# Nanobody design against the bacterial toxin RelG

Target, RelG: MAWTIKYSDTALKELKKLDKGAAREILDYLDKKIAVLDDPTTAGKGLSGKLATLWRYRVRDMRVICHIDKGEVTVLVLRVAHRSKVYDDEKQIADKAAEDVATFQKERQEENEKAEQEAGQQKTDQT

Starting nanobody (residues numbered sequentially along each chain): QVQLQESGGGLVQAGGSLRLSCAASGHTPSLEIMGWFRQAPGKEREFVGAISLSDGRTSYADSVKDRFTISRDNAKNTVYLEMNNLKPEDTAVYYCAASLDRKARVSDEGEYFYWGQGTQVTVSS

The two are predicted to dock like this:
């Protein structure tokens, strides 16, 4: 079973600001190590305090903060930052993470509804 | 490991047609956009076109508009570039690329996180 890796807008902006090699290492770690696990929580660590619903992975001196949605079999990457910056304001991080998770869940529901509609209306153009 | 593999390149006469394929393999994160770029010898790599994997919308560089068509087969994780009315100036190595950002500026190479190794297209007069 393979997990889908998705990225929030915040995480994408952070990845684009990184050195290309660092961004590649993070992408590869998630694709090669995390996505192939039966349970992504067998690696990394759960966070505590205001971030207690989130999961963290380490890639060199970078931190990758995720929401793991077992129902959608998806790891949603919320933050990618240097370890010295990733926890600067836990309340603000928690609030933004909750917003990003809600956006992800809404978009997944809309995608699932669209896919079901298209499967029911599928036409084959064989000409 | 995500890999993009182009295929379908080759030699074709001017005015002819060719269809390139780009297959995504390995564990694929949720790819949002597939793009095509090309690089002729001695020139900078340039945007050819792109397709959104979520809604199928396409965009094209002006130089290939109306001659090239991008389509997708999501079941095979494959995107196609159909090239018609080919001209010698279309000769290049063609690269497929993928972005994770559905809001990407599709003509900007910096928006693409994964790249294929390229396939040669040569158009003879």

All structures and binding outcomes here were predicted by a computer model, and none was measured.

## L100F

The first design replaced the binder's CDR3 Leu100, which rested against target Tyr7, with phenylalanine. The mutation was predicted to diminish binding sharply, and the starting design remained the incumbent. Phe100 touched target Tyr7, Leu12 and Leu27, so a broader hydrophobic contact was not enough. The contacts do not explain the loss, though a rigid ring may fit here less comfortably than leucine.

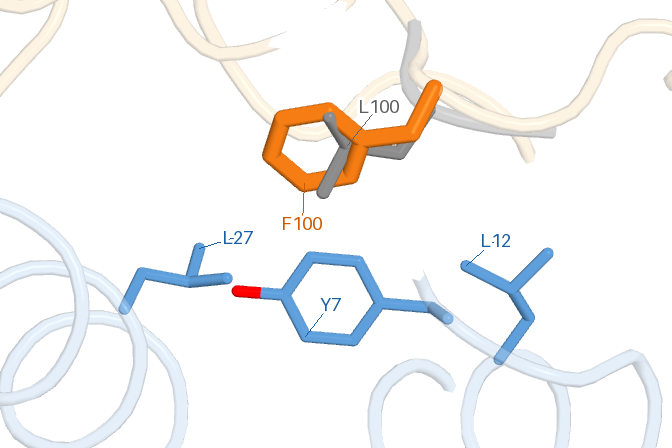
L100F beside target Tyr7, Leu12 and Leu27, with the old side chain gray, the new one orange and target residues blue. Throughout, dashed lines are the polar contacts of just the one model drawn; the text follows the consensus of the predictions, so the two can differ.

## S30K

In CDR1, Ser30 made a backbone-to-backbone hydrogen bond with target Ile5 and lay against target Lys6. Lysine was predicted to be tolerated, with no clear gain, and was not kept. Lys30 gave up those contacts for a salt bridge to target Glu111, on a helix, and the exchange may simply have balanced out.

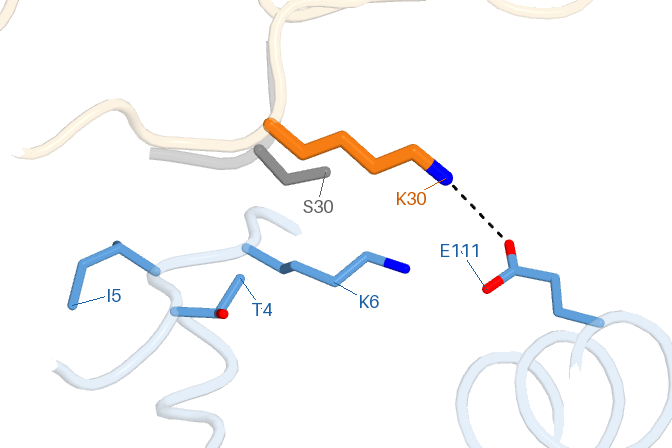
S30K with target Thr4, Ile5, Lys6 and Glu111.

## S54A

Ser54, in CDR2, had no lasting contact with RelG. Changing it to alanine left predicted binding essentially unchanged, and the incumbent stood. Ala54 also stayed clear of the target, which suggests that the serine hydroxyl contributed little.

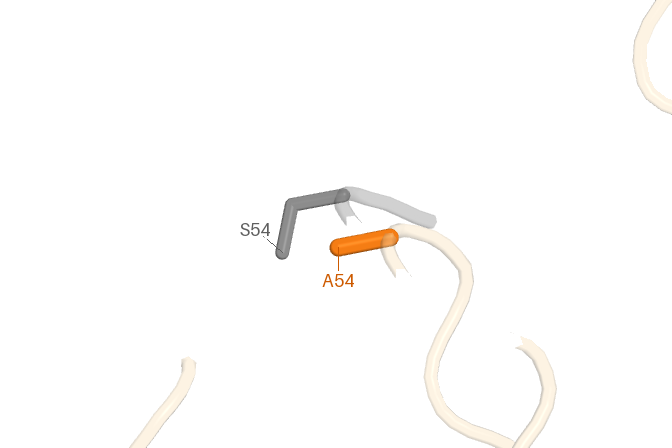
S54A, with no target residue near enough to draw.

## P29S

This design put serine in place of CDR1 Pro29, which leaned on target Asp31. It was predicted to boost binding and became the incumbent.

Ser29 formed a backbone hydrogen bond with target Lys6. Elsewhere on the binder, Ser30 now hydrogen-bonded to the backbone of target Ile5, Glu32 gained a salt bridge to target Lys6, and Leu100 reached target Leu27. Proline restricts the backbone and has no amide hydrogen to donate, so removing it probably let CDR1 settle along the target's strand.

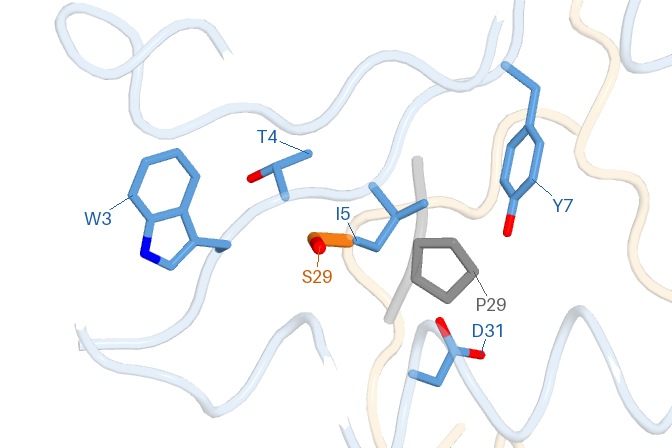
P29S with target Trp3, Thr4, Ile5, Tyr7 and Asp31.

## K103T

The incumbent's CDR3 Lys103 formed salt bridges with target Asp9 and Glu107. Threonine here was predicted to be damaging, so lysine stayed. Thr103 made no steady contact with the target. Short and neutral, it presumably lacked both the reach and the charge to engage these acidic residues.

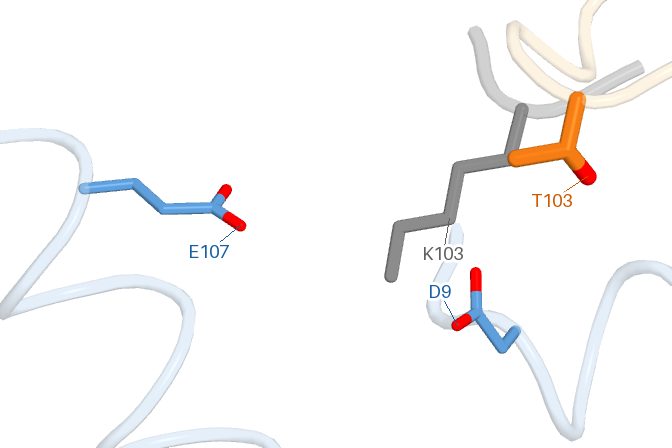
K103T with target Asp9 and Glu107.

## S29P+V106W

This design restored proline at Ser29, whose backbone bonded to target Lys6, and put tryptophan at CDR3 Val106, which had no stable target contact. Predicted binding fell steeply, and neither mutation was retained.

Pro29 only grazed target Ile5, Tyr7 and Asp31, while Trp106 found no partner. The binder also lost the contacts from His27 to target Asp31, Ser30 to target Ile5 and Glu32 to target Lys6. This fits the earlier preference for serine, although tryptophan may have added a cost of its own.

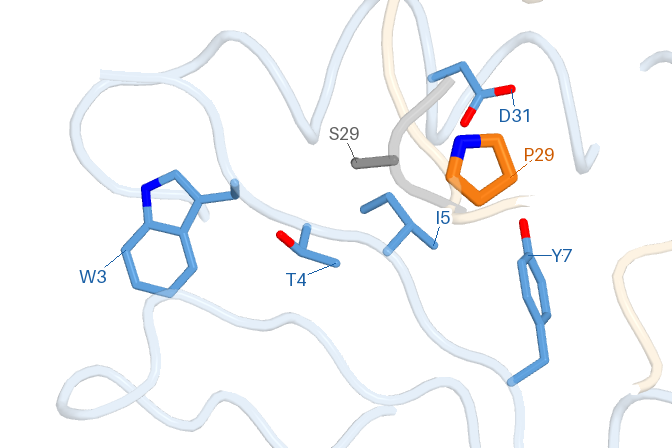
S29P with target Trp3, Thr4, Ile5, Tyr7 and Asp31.

## S30F

Next, phenylalanine replaced the binder's Ser30, which hydrogen-bonded to the backbone of target Ile5. The design was predicted to be severely damaging and was set aside. The model could not place it reliably on RelG. Lysine had been tolerated, albeit alongside Pro29, so size alone is an unlikely explanation: a flexible chain may bend away from the strand where a rigid ring cannot.

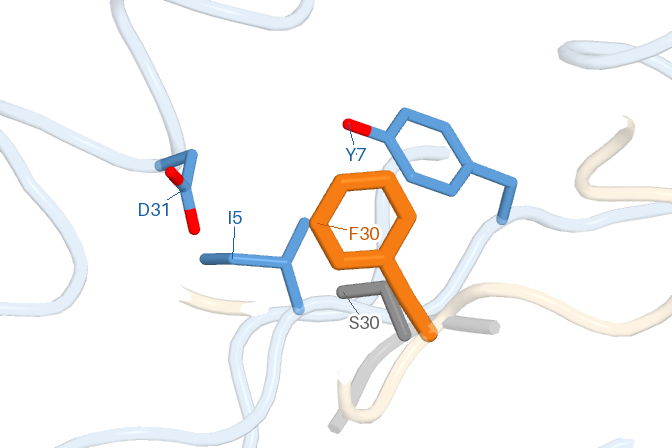
S30F with target Ile5, Tyr7 and Asp31.

## H27L

His27, in CDR1, hydrogen-bonded to the backbone of target Trp3 and contacted target Asp31 and Ala35. Leucine was predicted to be tolerated but offered no clear advantage, so the incumbent kept histidine.

The new leucine made no persistent contact. Instead, the binder's Thr28 paired its backbone with target Ile5 and both touched and hydrogen-bonded to target Asp31. This rearrangement may have compensated for losing the links from binder Ser30, Glu32 and Leu100 to target Ile5, Lys6 and Leu27, respectively.

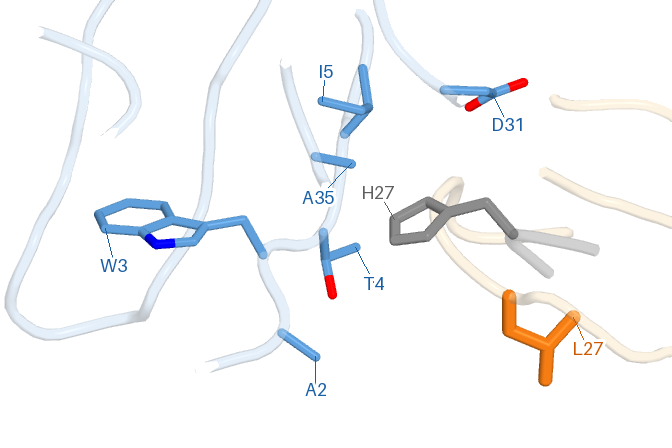
H27L with target Ala2, Trp3, Thr4, Ile5, Asp31 and Ala35.

## F113E

CDR3 Phe113 lay against target Leu12, Leu15, Lys16 and Leu27, and its backbone hydrogen-bonded to target Arg24. Glutamate was predicted to diminish binding drastically and was discarded. No dependable binding arrangement emerged. The likely cause was that a carboxylate, costly to strip of water, replaced the ring covering a leucine-rich patch on the target's helices.

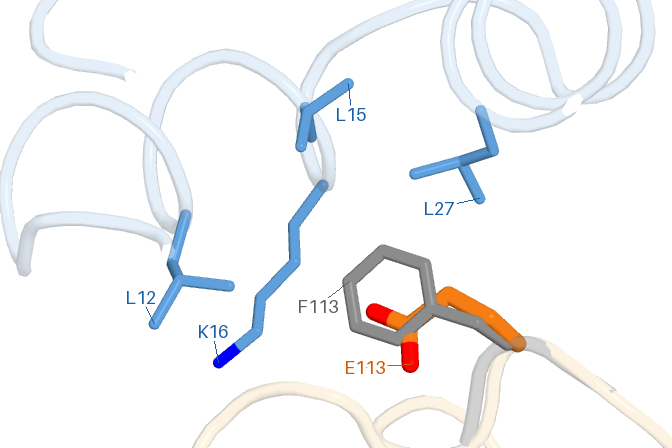
F113E laid onto the incumbent's pose, with target Leu12, Leu15, Lys16 and Leu27.

## H27L+S30V

This design changed the binder's His27, which contacted target Trp3, Asp31 and Ala35, together with Ser30, which bonded to the target's Ile5 backbone. The pair was predicted to be highly damaging, and the incumbent stood.

The leucine touched target Asp31, and Val30 only brushed target Ile5. Binder Leu100 gained target Leu12, but the salt bridges from Glu32 to target Lys6 and Lys103 to target Glu107 disappeared. Since H27L alone was tolerated, valine was the probable cause, at least in this combination. It lacks serine's hydroxyl and branches close to the backbone.

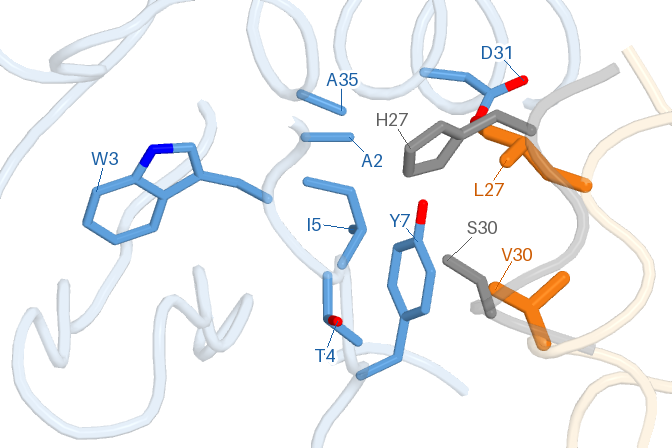
H27L+S30V with target Ala2, Trp3, Thr4, Ile5, Tyr7, Asp31 and Ala35.

## D101R

CDR3 Asp101 touched target Leu12 and formed a salt bridge with target Lys16, but sat near the like-charged target Asp9. Reversing its charge with arginine brought a large drop in predicted binding, so aspartate stayed.

Arg101 kept the Leu12 contact and paired with Asp9, but now lay near the positive Lys16. Binder Lys103 lost its bridges to target Asp9 and Glu107, and Leu100 shifted from target Leu27 to Leu12. Arginine apparently traded one repulsion for another while competing with Lys103 for a partner.

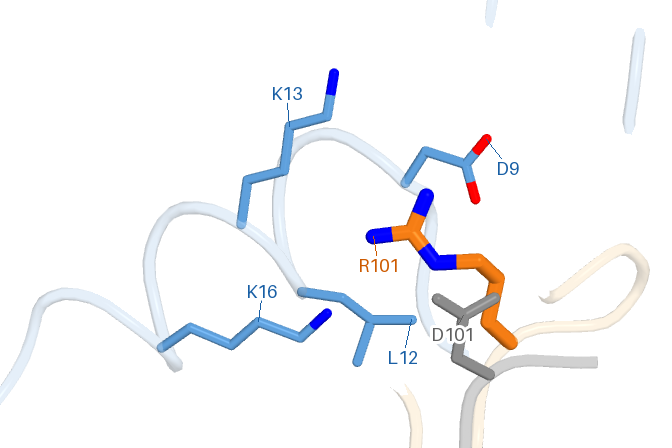
D101R with target Asp9, Leu12, Lys13 and Lys16.

## L100A+F113Q

Both mutations were at hydrophobic CDR3 residues: Leu100 touched target Tyr7 and Leu27, and Phe113 covered target Leu12, Leu15, Lys16 and Leu27. Together they were predicted to diminish binding greatly, and neither was kept. The complex could not be modelled with confidence. A smaller side chain and a polar one probably left the hydrophobic patch poorly covered, though their separate effects are unknown.

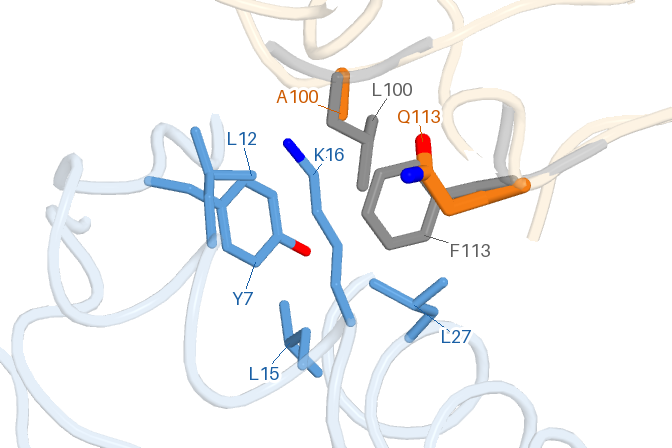
L100A+F113Q laid onto the incumbent's pose, with target Tyr7, Leu12, Leu15, Lys16 and Leu27.

## S54N+E111Y

The binder's Ser54 only skimmed target Glu111, while its own Glu111, in CDR3, formed a salt bridge with target Lys16. Changing them to asparagine and tyrosine was predicted to be advantageous, and this design became the incumbent.

Asn54 remained peripheral, whereas Tyr111 rested against target Leu12 and Lys16. Binder Leu100 moved from target Leu27 to Leu12, Arg102 met target Phe104, and Arg105 bridged to target Asp9. The salt bridges from Asp101 to target Lys16 and Lys103 to target Glu107 were lost. Broader nonpolar contact may have outweighed those losses, but this design alone could not apportion credit between the mutations.

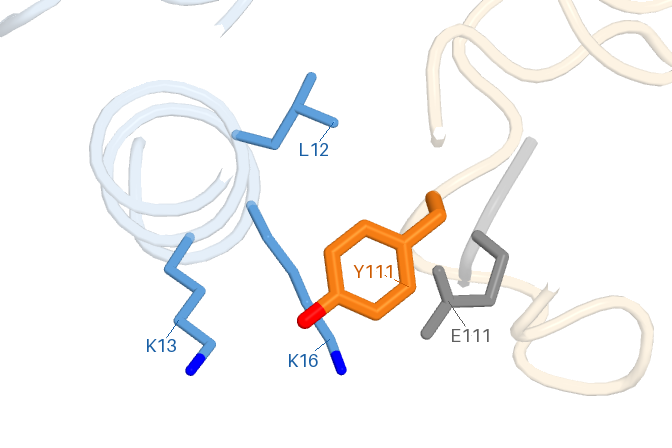
E111Y with target Leu12, Lys13 and Lys16.

## E32K

The binder's Glu32, in CDR1, formed a salt bridge with target Lys6. Lysine in its place was predicted to be very damaging, and the incumbent was unchanged. The model found no convincing placement for this design. Turning an attractive pair into facing positive charges plausibly disrupted CDR1's hold on the strand.

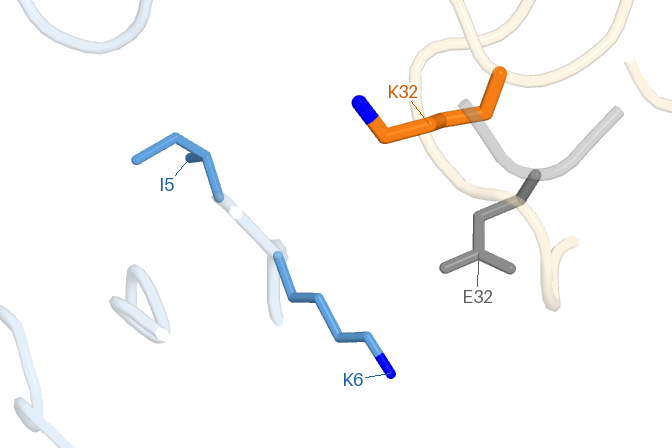
E32K with target Ile5 and Lys6.

## Y111E

This design returned the binder's Tyr111, which lay on target Leu12 and Lys16, to glutamate while keeping Asn54. The reversion was predicted to diminish binding, so tyrosine was retained.

The glutamate and binder Asp101 both regained salt bridges to target Lys16. Phe113 picked up target Leu12, Leu100 moved from target Leu12 back to Leu27, and Arg102 lost target Phe104 and Glu107. The comparison isolated a predicted benefit from tyrosine, probably because its ring covers leucine and the aliphatic stem of lysine while helping to position CDR3.

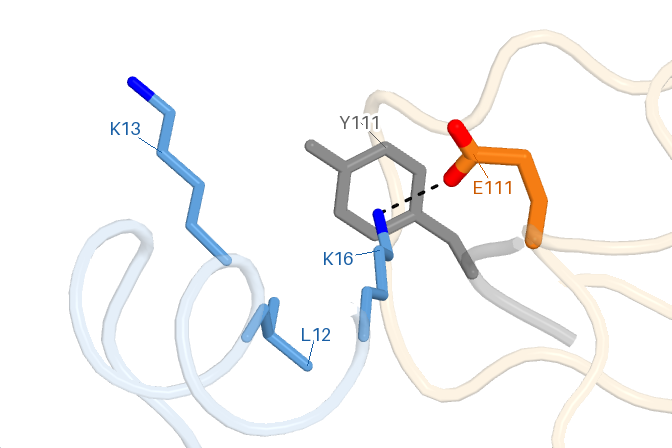
Y111E with target Leu12, Lys13 and Lys16.

## S29D+L100G

Here aspartate replaced the binder's Ser29, backbone-bonded to target Lys6, and glycine replaced Leu100, which touched target Tyr7 and Leu12. The combination was predicted to be strongly damaging and was not adopted. It yielded no reliable pose. Glycine removes a hydrophobic side chain and may loosen CDR3, while aspartate may be unwelcome near target Asp31, but neither mutation was tested alone.

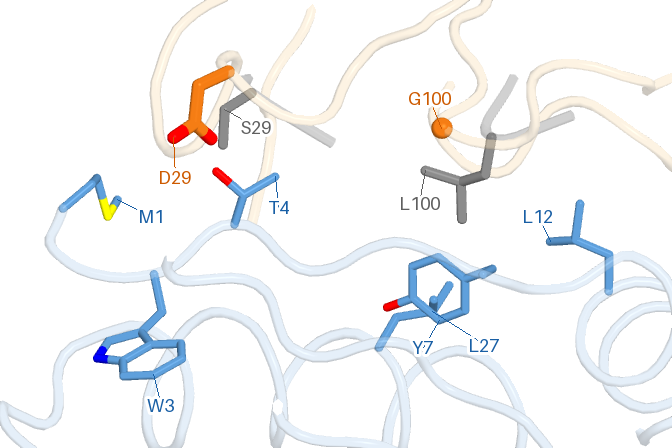
S29D+L100G laid onto the incumbent's pose, with target Met1, Trp3, Thr4, Tyr7, Leu12 and Leu27.

## The final design

The best design overall carried P29S+S54N+E111Y. It had a confidently modelled interface and was predicted to bind far better than the starting nanobody.

Final sequence: QVQLQESGGGLVQAGGSLRLSCAASGHTSSLEIMGWFRQAPGKEREFVGAISLNDGRTSYADSVKDRFTISRDNAKNTVYLEMNNLKPEDTAVYYCAASLDRKARVSDEGYYFYWGQGTQVTVSS

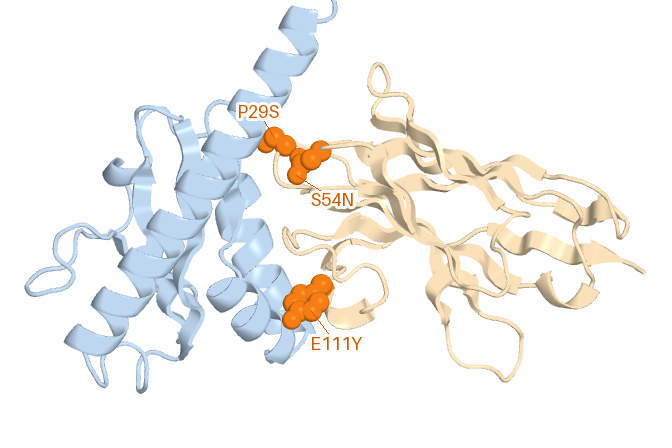
The final complex, with RelG pale blue, the nanobody pale orange and side chains that differ from the start as orange spheres.

## What RelG wants from a binder

The predictions favor hydrophobic coverage of the patch around target Tyr7, Leu12, Leu15 and Leu27, including the stem of Lys16. CDR3 supplied it with leucine at 100 and aromatic rings at 111 and 113. Phenylalanine at 100 and glutamate at 111 or 113 are best avoided. Shrinking Leu100 also looked risky, although it was tested only alongside other mutations. Binder Tyr114 extended the interface to target Arg24 and Asp31, but was never varied.

Along the target strand at Ile5 and Lys6, the predictions favor small, hydrogen-bonding serines at binder positions 29 and 30, and an acidic residue at 32. They disfavor proline at 29, a rigid or branched hydrophobe at 30, and lysine at 32. Positions 27 and 54 appeared more forgiving.

Around the target's acidic Asp9, Glu107 and Glu111, the predictions favor long, basic side chains, supplied by binder Arg102, Lys103 and Arg105, of which only Lys103 was tested. That preference did not extend to position 101, near target Lys16, where aspartate fared much better than arginine. A new salt bridge or extra packing was no guarantee of better predicted binding, so each is best judged by what happens to the neighboring contacts.